Our starting design is a nanobody set against a DUF930 domain-containing protein from Paludibacterium paludis. Residues are numbered sequentially along each chain, not by an antibody scheme.

Target: MQTVLWKSVMTTVLIGITALAHADEPVKLSEAQQKRVDAAIARLKSAEDRATASAWSTAKKAAEILCGPASLRAAKKQDPSVDKVFLGDNSTESLKLVSAGRLEGRGSMRTRKGWRDMTFVCTLNPMSGKTVRVAITPTR

Starting nanobody: DVQLQASGGGSVQAGGSLRLSCVASQNIANINGLGWYRQVPGSQRERVALIFLRDGWDAGSVEGRFTISRDNAKNSIYLQMNNLKPEDSAVYYCRAPNSDRYWGQGTQVTVSS

Backbone model:
């Protein structure tokens, strides 16, 4: 009689915990990352630019603000003529924030010969809010 | 997906200027990498300018003669084309990056010698 009650209680609790643990929560940036993002947006001189960047998805904010500078350096190491990198857009398919430590996506880089498409992986440090590295793979 | 419609094309003499306009069907304030493309019959579309926030980046092939800009209040991007050459004759399109589906009809630019 007690073993049946224990199994029923355990099942109910596990179902409840499992449902909460398996909820599709949006991936969030760490506090350190969010602080860096917020500070960078606040430093934009134009009110229009601040409004635009504030409305970006979490993945887009991570791409442009956290990953952007390291992406340009990584692209220049492959091709010194690169002077601009775009990391995705707001489409749900162009960027994926896999975790606070990893952003993947598609992008474009401006070379001497024109724009070139690429994919990238940005490795982030959630504790410091800094970018560890960006790996760029040109696609065409 | 954002749908965009280009307009403002026409015929001009070499050395002339045109300003193309592109109106979006949706709010574009959140979209970076909006751009202008052109296509000559029988060729692939060429990316001629992209915009990041309000900073424009033209292609080297247009030799600094084109300036992209945006006006989020009007849901629009623009292409100012100066010192036009016959080789700039093409159909011009605007679109969001990494979208293959919504090119629109474009706008014809014809530059005569």

Every structure and outcome here is a computed prediction, not a laboratory measurement. In CDR2, the binder's Leu50 and Phe52 rest on target Phe86, Leu53 lies against the helical region around target Thr52, and Arg54 pairs with target Glu48 and Asp49. CDR1 meets target Thr52, Ala55, Trp56 and Lys60, while framework Arg47 forms a salt bridge with target Asp117. Each mutant is compared with the working design, the best so far.

Binder Trp57, in CDR2, only grazes target Lys84 and Phe86. Would you expect p.Trp57Tyr to destabilise the complex? Yes, it is likely destabilised. No reliable pose emerges, and such light contacts do not explain why.

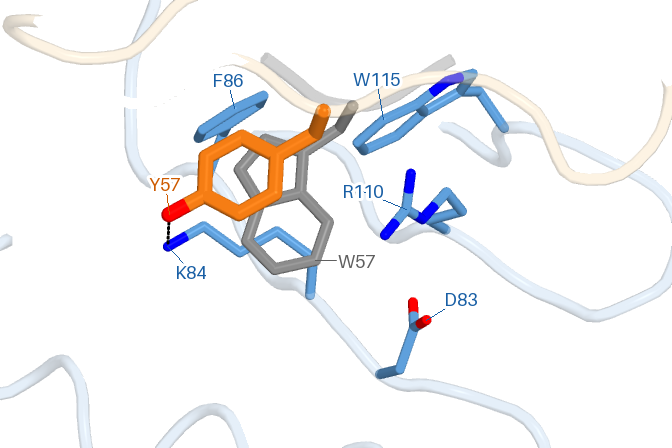
Here p.Trp57Tyr appears by target Lys84, Phe86 and Trp115, with the old side chain gray, the new one orange and target residues blue. Dashes in these pictures mark polar contacts in a single prediction; only those that persist from model to model count as bonds in the text.

Its neighbour Asp58 has no lasting contact with the target. Is p.Asp58Glu likely to strengthen binding? No, it probably weakens it, and the mutant cannot be placed with confidence. The charge is the same, so perhaps the longer side chain disturbs the loop.

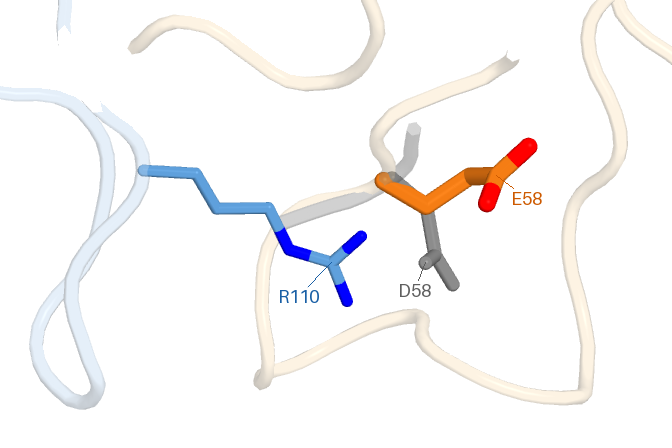
The p.Asp58Glu mutant is laid onto the earlier design's pose, near target Arg110.

In CDR1, binder Gly33 just brushes target Phe86. Is p.Gly33Gln tolerated without loss of affinity? Yes, and predicted affinity even improves. Glutamine lies against target Asp89 and makes a backbone hydrogen bond to Asn90, apparently reaching a polar loop that glycine left unused. This becomes the working design.

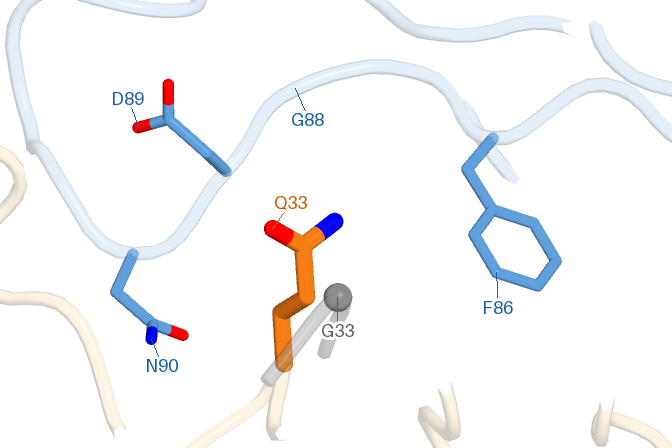
The p.Gly33Gln site is shown with target Phe86, Gly88, Asp89 and Asn90.

Binder Ile31 makes only glancing contact with target Asn90. If we swap in p.Ile31Ser, does the binder hold on any differently? Yes, it is predicted to hold better. Serine merely skims target Trp56 and Lys60, but the pose shifts. Binder Phe52 trades target Lys60 for Lys84, Trp57 reaches target Asp83, and Arg54 settles against target Asp49 while losing Glu48. Binder Asn32 also gives up a hydrogen bond to target Trp56. The benefit seems to come from this reseating, and we carry the mutation forward.

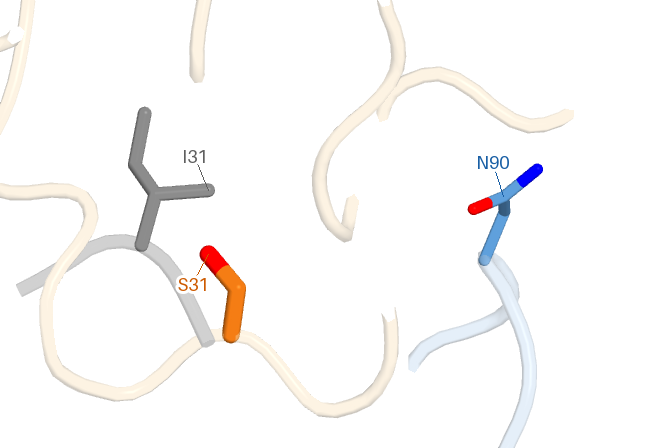
The p.Ile31Ser site is shown with target Asn90.

Binder Gln33 now hydrogen-bonds to target Ser108 and the backbone of Gly88, and touches Asp89. Does binding rise after p.Gln33Met? No, predicted binding falls. Methionine rests on target Phe86 and Asp89, but it has no amide to make those hydrogen bonds, which is probably the cost.

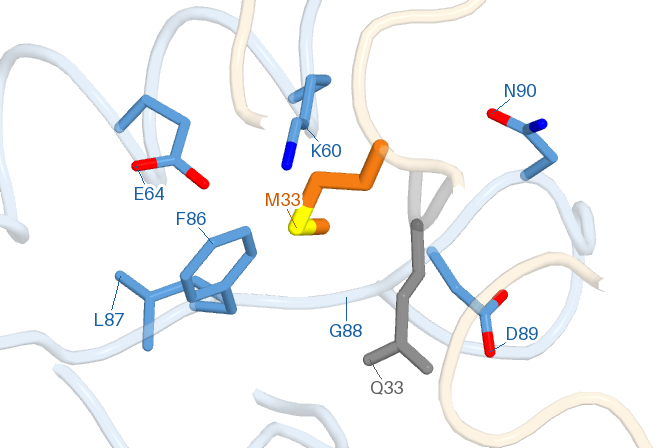
The p.Gln33Met site is shown among target Phe86, Gly88, Asp89 and Asn90.

Suppose p.Gln33Tyr replaced that same hydrogen-bonding glutamine. What would happen to binding? It would probably weaken greatly, and no dependable pose is found. Tyrosine has a polar tip, but its rigid ring may not fit where a flexible amide does.

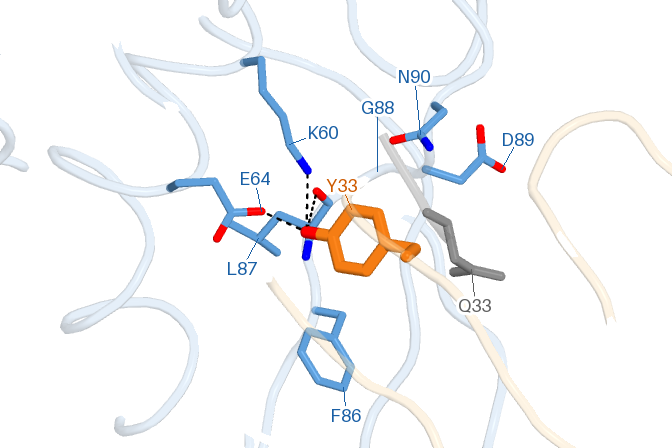
The p.Gln33Tyr site is shown among target Phe86, Gly88, Asp89 and Asn90.

Binder Asn30, also in CDR1, sits against target Ala55. Would you expect p.Asn30Tyr to destabilise the complex? Yes, the prediction is a less stable complex. The ring finds no partner beyond Ala55, and binder Trp57 loses target Asp83, so the added bulk seems to buy nothing.

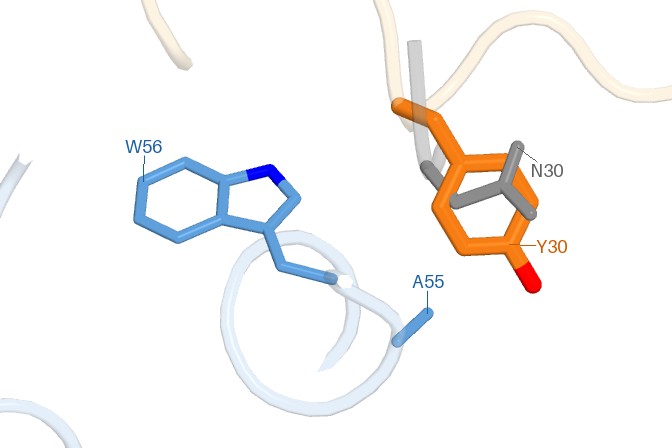
The p.Asn30Tyr site is shown beside target Ala55 and Trp56.

Back in CDR2, Leu50 nestles against target Phe86 and Trp115. Is p.Leu50Phe likely to strengthen binding? No, it probably weakens it severely, leaving no trustworthy pose. An aromatic patch may suit leucine's greasy side chain yet lack room for another ring.

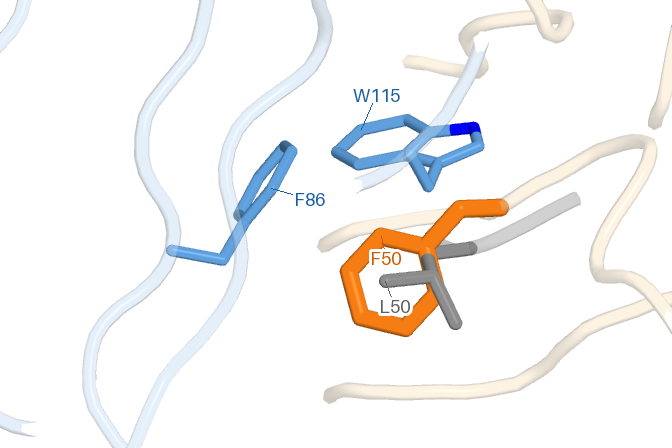
The p.Leu50Phe site is shown against target Phe86 and Trp115.

Is p.Leu50Tyr, facing the same aromatic pair, tolerated without loss of affinity? No, predicted affinity drops sharply, again without a settled pose. Since both rings fare badly, size or shape is a likelier cause than the hydroxyl.

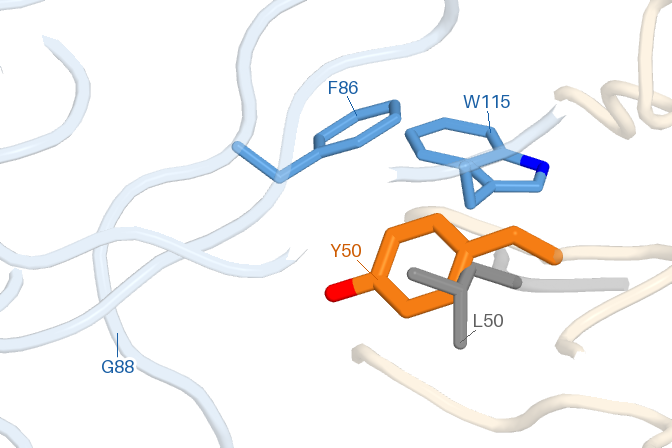
The p.Leu50Tyr site is shown with target Phe86, Gly88 and Trp115.

Binder Arg54 lies along target Asp49 and forms a salt bridge with it. With p.Arg54Leu, does the binder hold on any differently? Yes, its modelled grip loosens. Leucine still touches Asp49 but cannot pair with its charge, suggesting that the charge matters here.

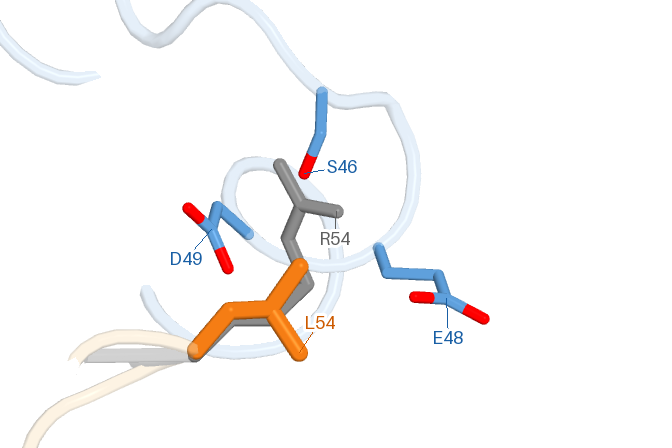
The p.Arg54Leu site is shown with target Ser46, Glu48 and Asp49.

Next door, binder Leu53 tucks against target Leu44, Asp49, Thr52 and Trp56. Does binding rise after p.Leu53Asp? No, it is predicted to fall steeply, and the pose becomes uncertain. A carboxylate would be costly to bury on this largely nonpolar patch, and target Asp49 would likely repel it.

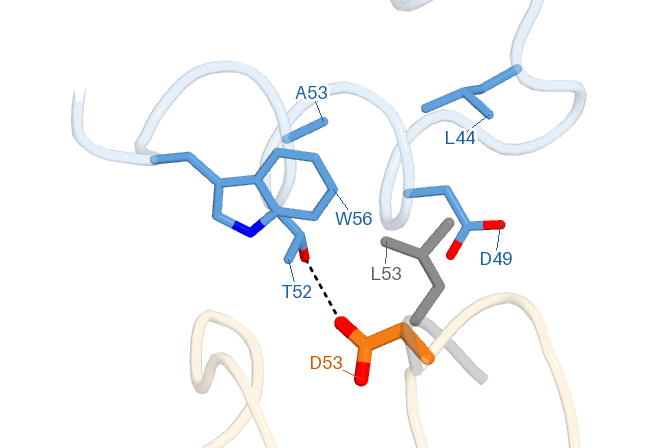
The p.Leu53Asp site is shown among target Leu44, Asp49, Thr52 and Trp56.

Binder Asn32 makes a backbone hydrogen bond to target Lys60 and rests on Gly88. Suppose p.Asn32Ser were introduced: what would happen to binding? It would probably become much weaker. Serine touches target Trp56 and hydrogen-bonds with Lys60 and Asn90, but its contact with Gly88 goes, as does that of binder Trp57 with target Asp83. These exchanges do not readily explain so large a loss.

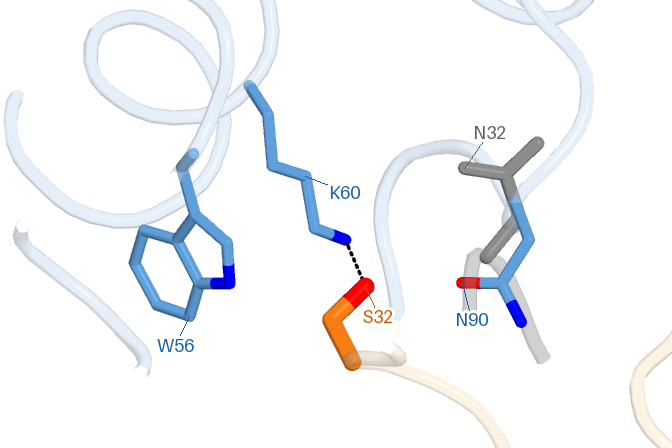
For p.Asn32Ser, the old binder is laid onto the new pose by target Trp56, Lys60 and Asn90.

In CDR2, Ile51 scarcely reaches target Phe86. Would you expect p.Ile51Val to destabilise the complex? Yes, it is likely destabilised, and badly. Valine keeps no steady contact, the pose shifts, and binder Phe52 and Trp57 lose target Lys84 and Asp83 respectively. Isoleucine may be bracing the loop so that its neighbours can reach the target.

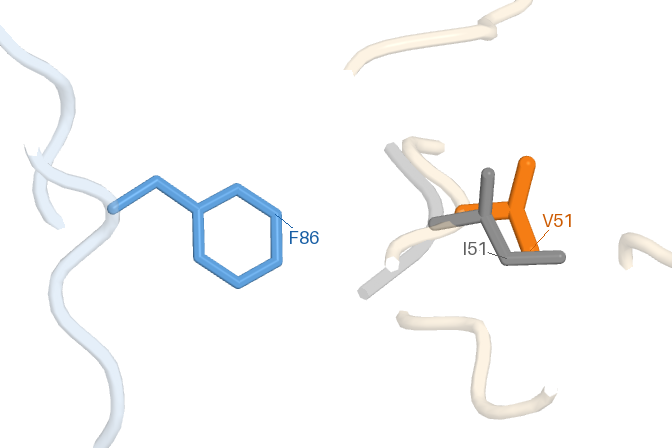
The p.Ile51Val site is shown near target Phe86.

Over in CDR3, Asp100 leans on target Ser91. Is p.Asp100Thr likely to strengthen binding? No, it probably weakens it. Threonine makes no lasting contact, perhaps because its branched, uncharged side chain sits less well beside this polar loop.

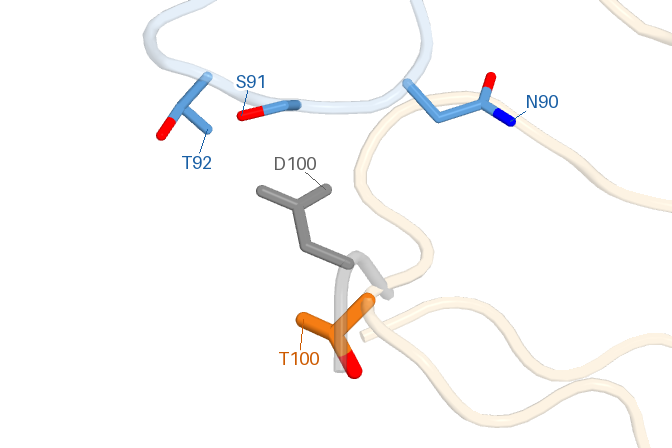
The p.Asp100Thr site is shown with target Asn90, Ser91 and Thr92.

Binder Trp57 by now lies across target Asp83, Lys84, Phe86, Arg110 and Trp115. Is p.Trp57Tyr tolerated in this setting without loss of affinity? Yes, and predicted affinity improves, so it joins the working design. Tyrosine keeps all those partners except Asp83. The same mutation hurt the starting design; since then p.Gly33Gln/p.Ile31Ser have come in and the pose has moved, perhaps seating this position where a smaller ring fits better.

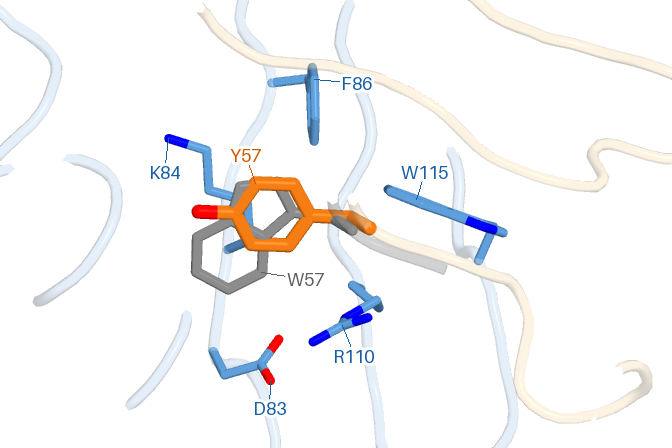
The p.Trp57Tyr site is shown with target Asp83, Lys84, Phe86, Arg110 and Trp115.

Binder Pro97, in CDR3, has no steady partner on the target. If we swap in p.Pro97Ser, does the binder hold on any differently? Yes, it is predicted to hold better, and we keep it. Ser97 makes a backbone hydrogen bond to target Asn90. Binder Asn98 and Asp100 pair backbone to backbone with target Thr92 and Asn90 respectively, and binder Asn32 bonds to the backbone of target Asp89. In exchange, binder Ala29 leaves target Thr52 and Tyr37 loses its bond to target Asn90. Removing proline's ring plausibly frees CDR3 to lie along the target loop.

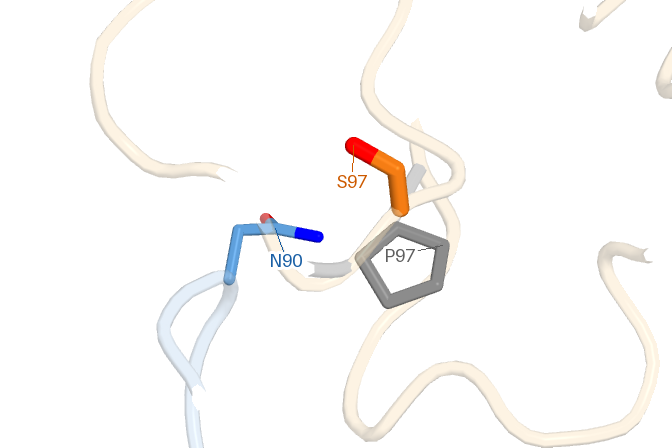
The p.Pro97Ser site is shown beside target Asn90.

The best design overall carries p.Ile31Ser/p.Gly33Gln/p.Trp57Tyr/p.Pro97Ser. It is predicted to bind far better than the start, with a confidently modelled interface.

Final nanobody: DVQLQASGGGSVQAGGSLRLSCVASQNIANSNQLGWYRQVPGSQRERVALIFLRDGYDAGSVEGRFTISRDNAKNSIYLQMNNLKPEDSAVYYCRASNSDRYWGQGTQVTVSS

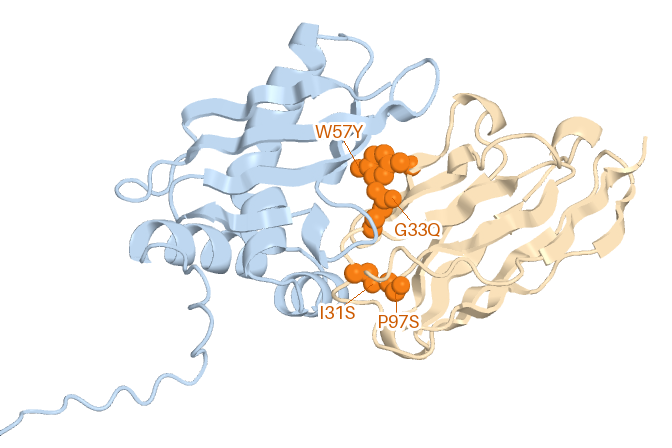
The whole final complex shows the target in pale blue, the binder in pale orange and the changed side chains as orange spheres.

What, then, does this target want? The predictions favour a close-fitting CDR2: Leu50 on target Phe86 and Trp115, Leu53 on the patch by target Leu44 and Trp56, and positive Arg54 opposite target Asp49, with Ile51 kept as a likely brace. Tyrosine suits binder position 57, but only in the later setting. Binder Asp58 ends up paired with target Arg110, while binder Phe52 and Arg47 keep their contacts with target Phe86 and Asp117 respectively, though neither was varied.

Along the target loop around Gly88 to Asn90, the predictions favour hydrogen bonding, from the binder's amides Asn32 and Gln33 and from a CDR3 with Ser97 and Asp100. Small Ser31 appears to help the binder settle. They disfavour rings at binder positions 30, 33 and 50, an acid at 53, nonpolar replacements at 33 and 54, and even modest trimming at 32 and 51.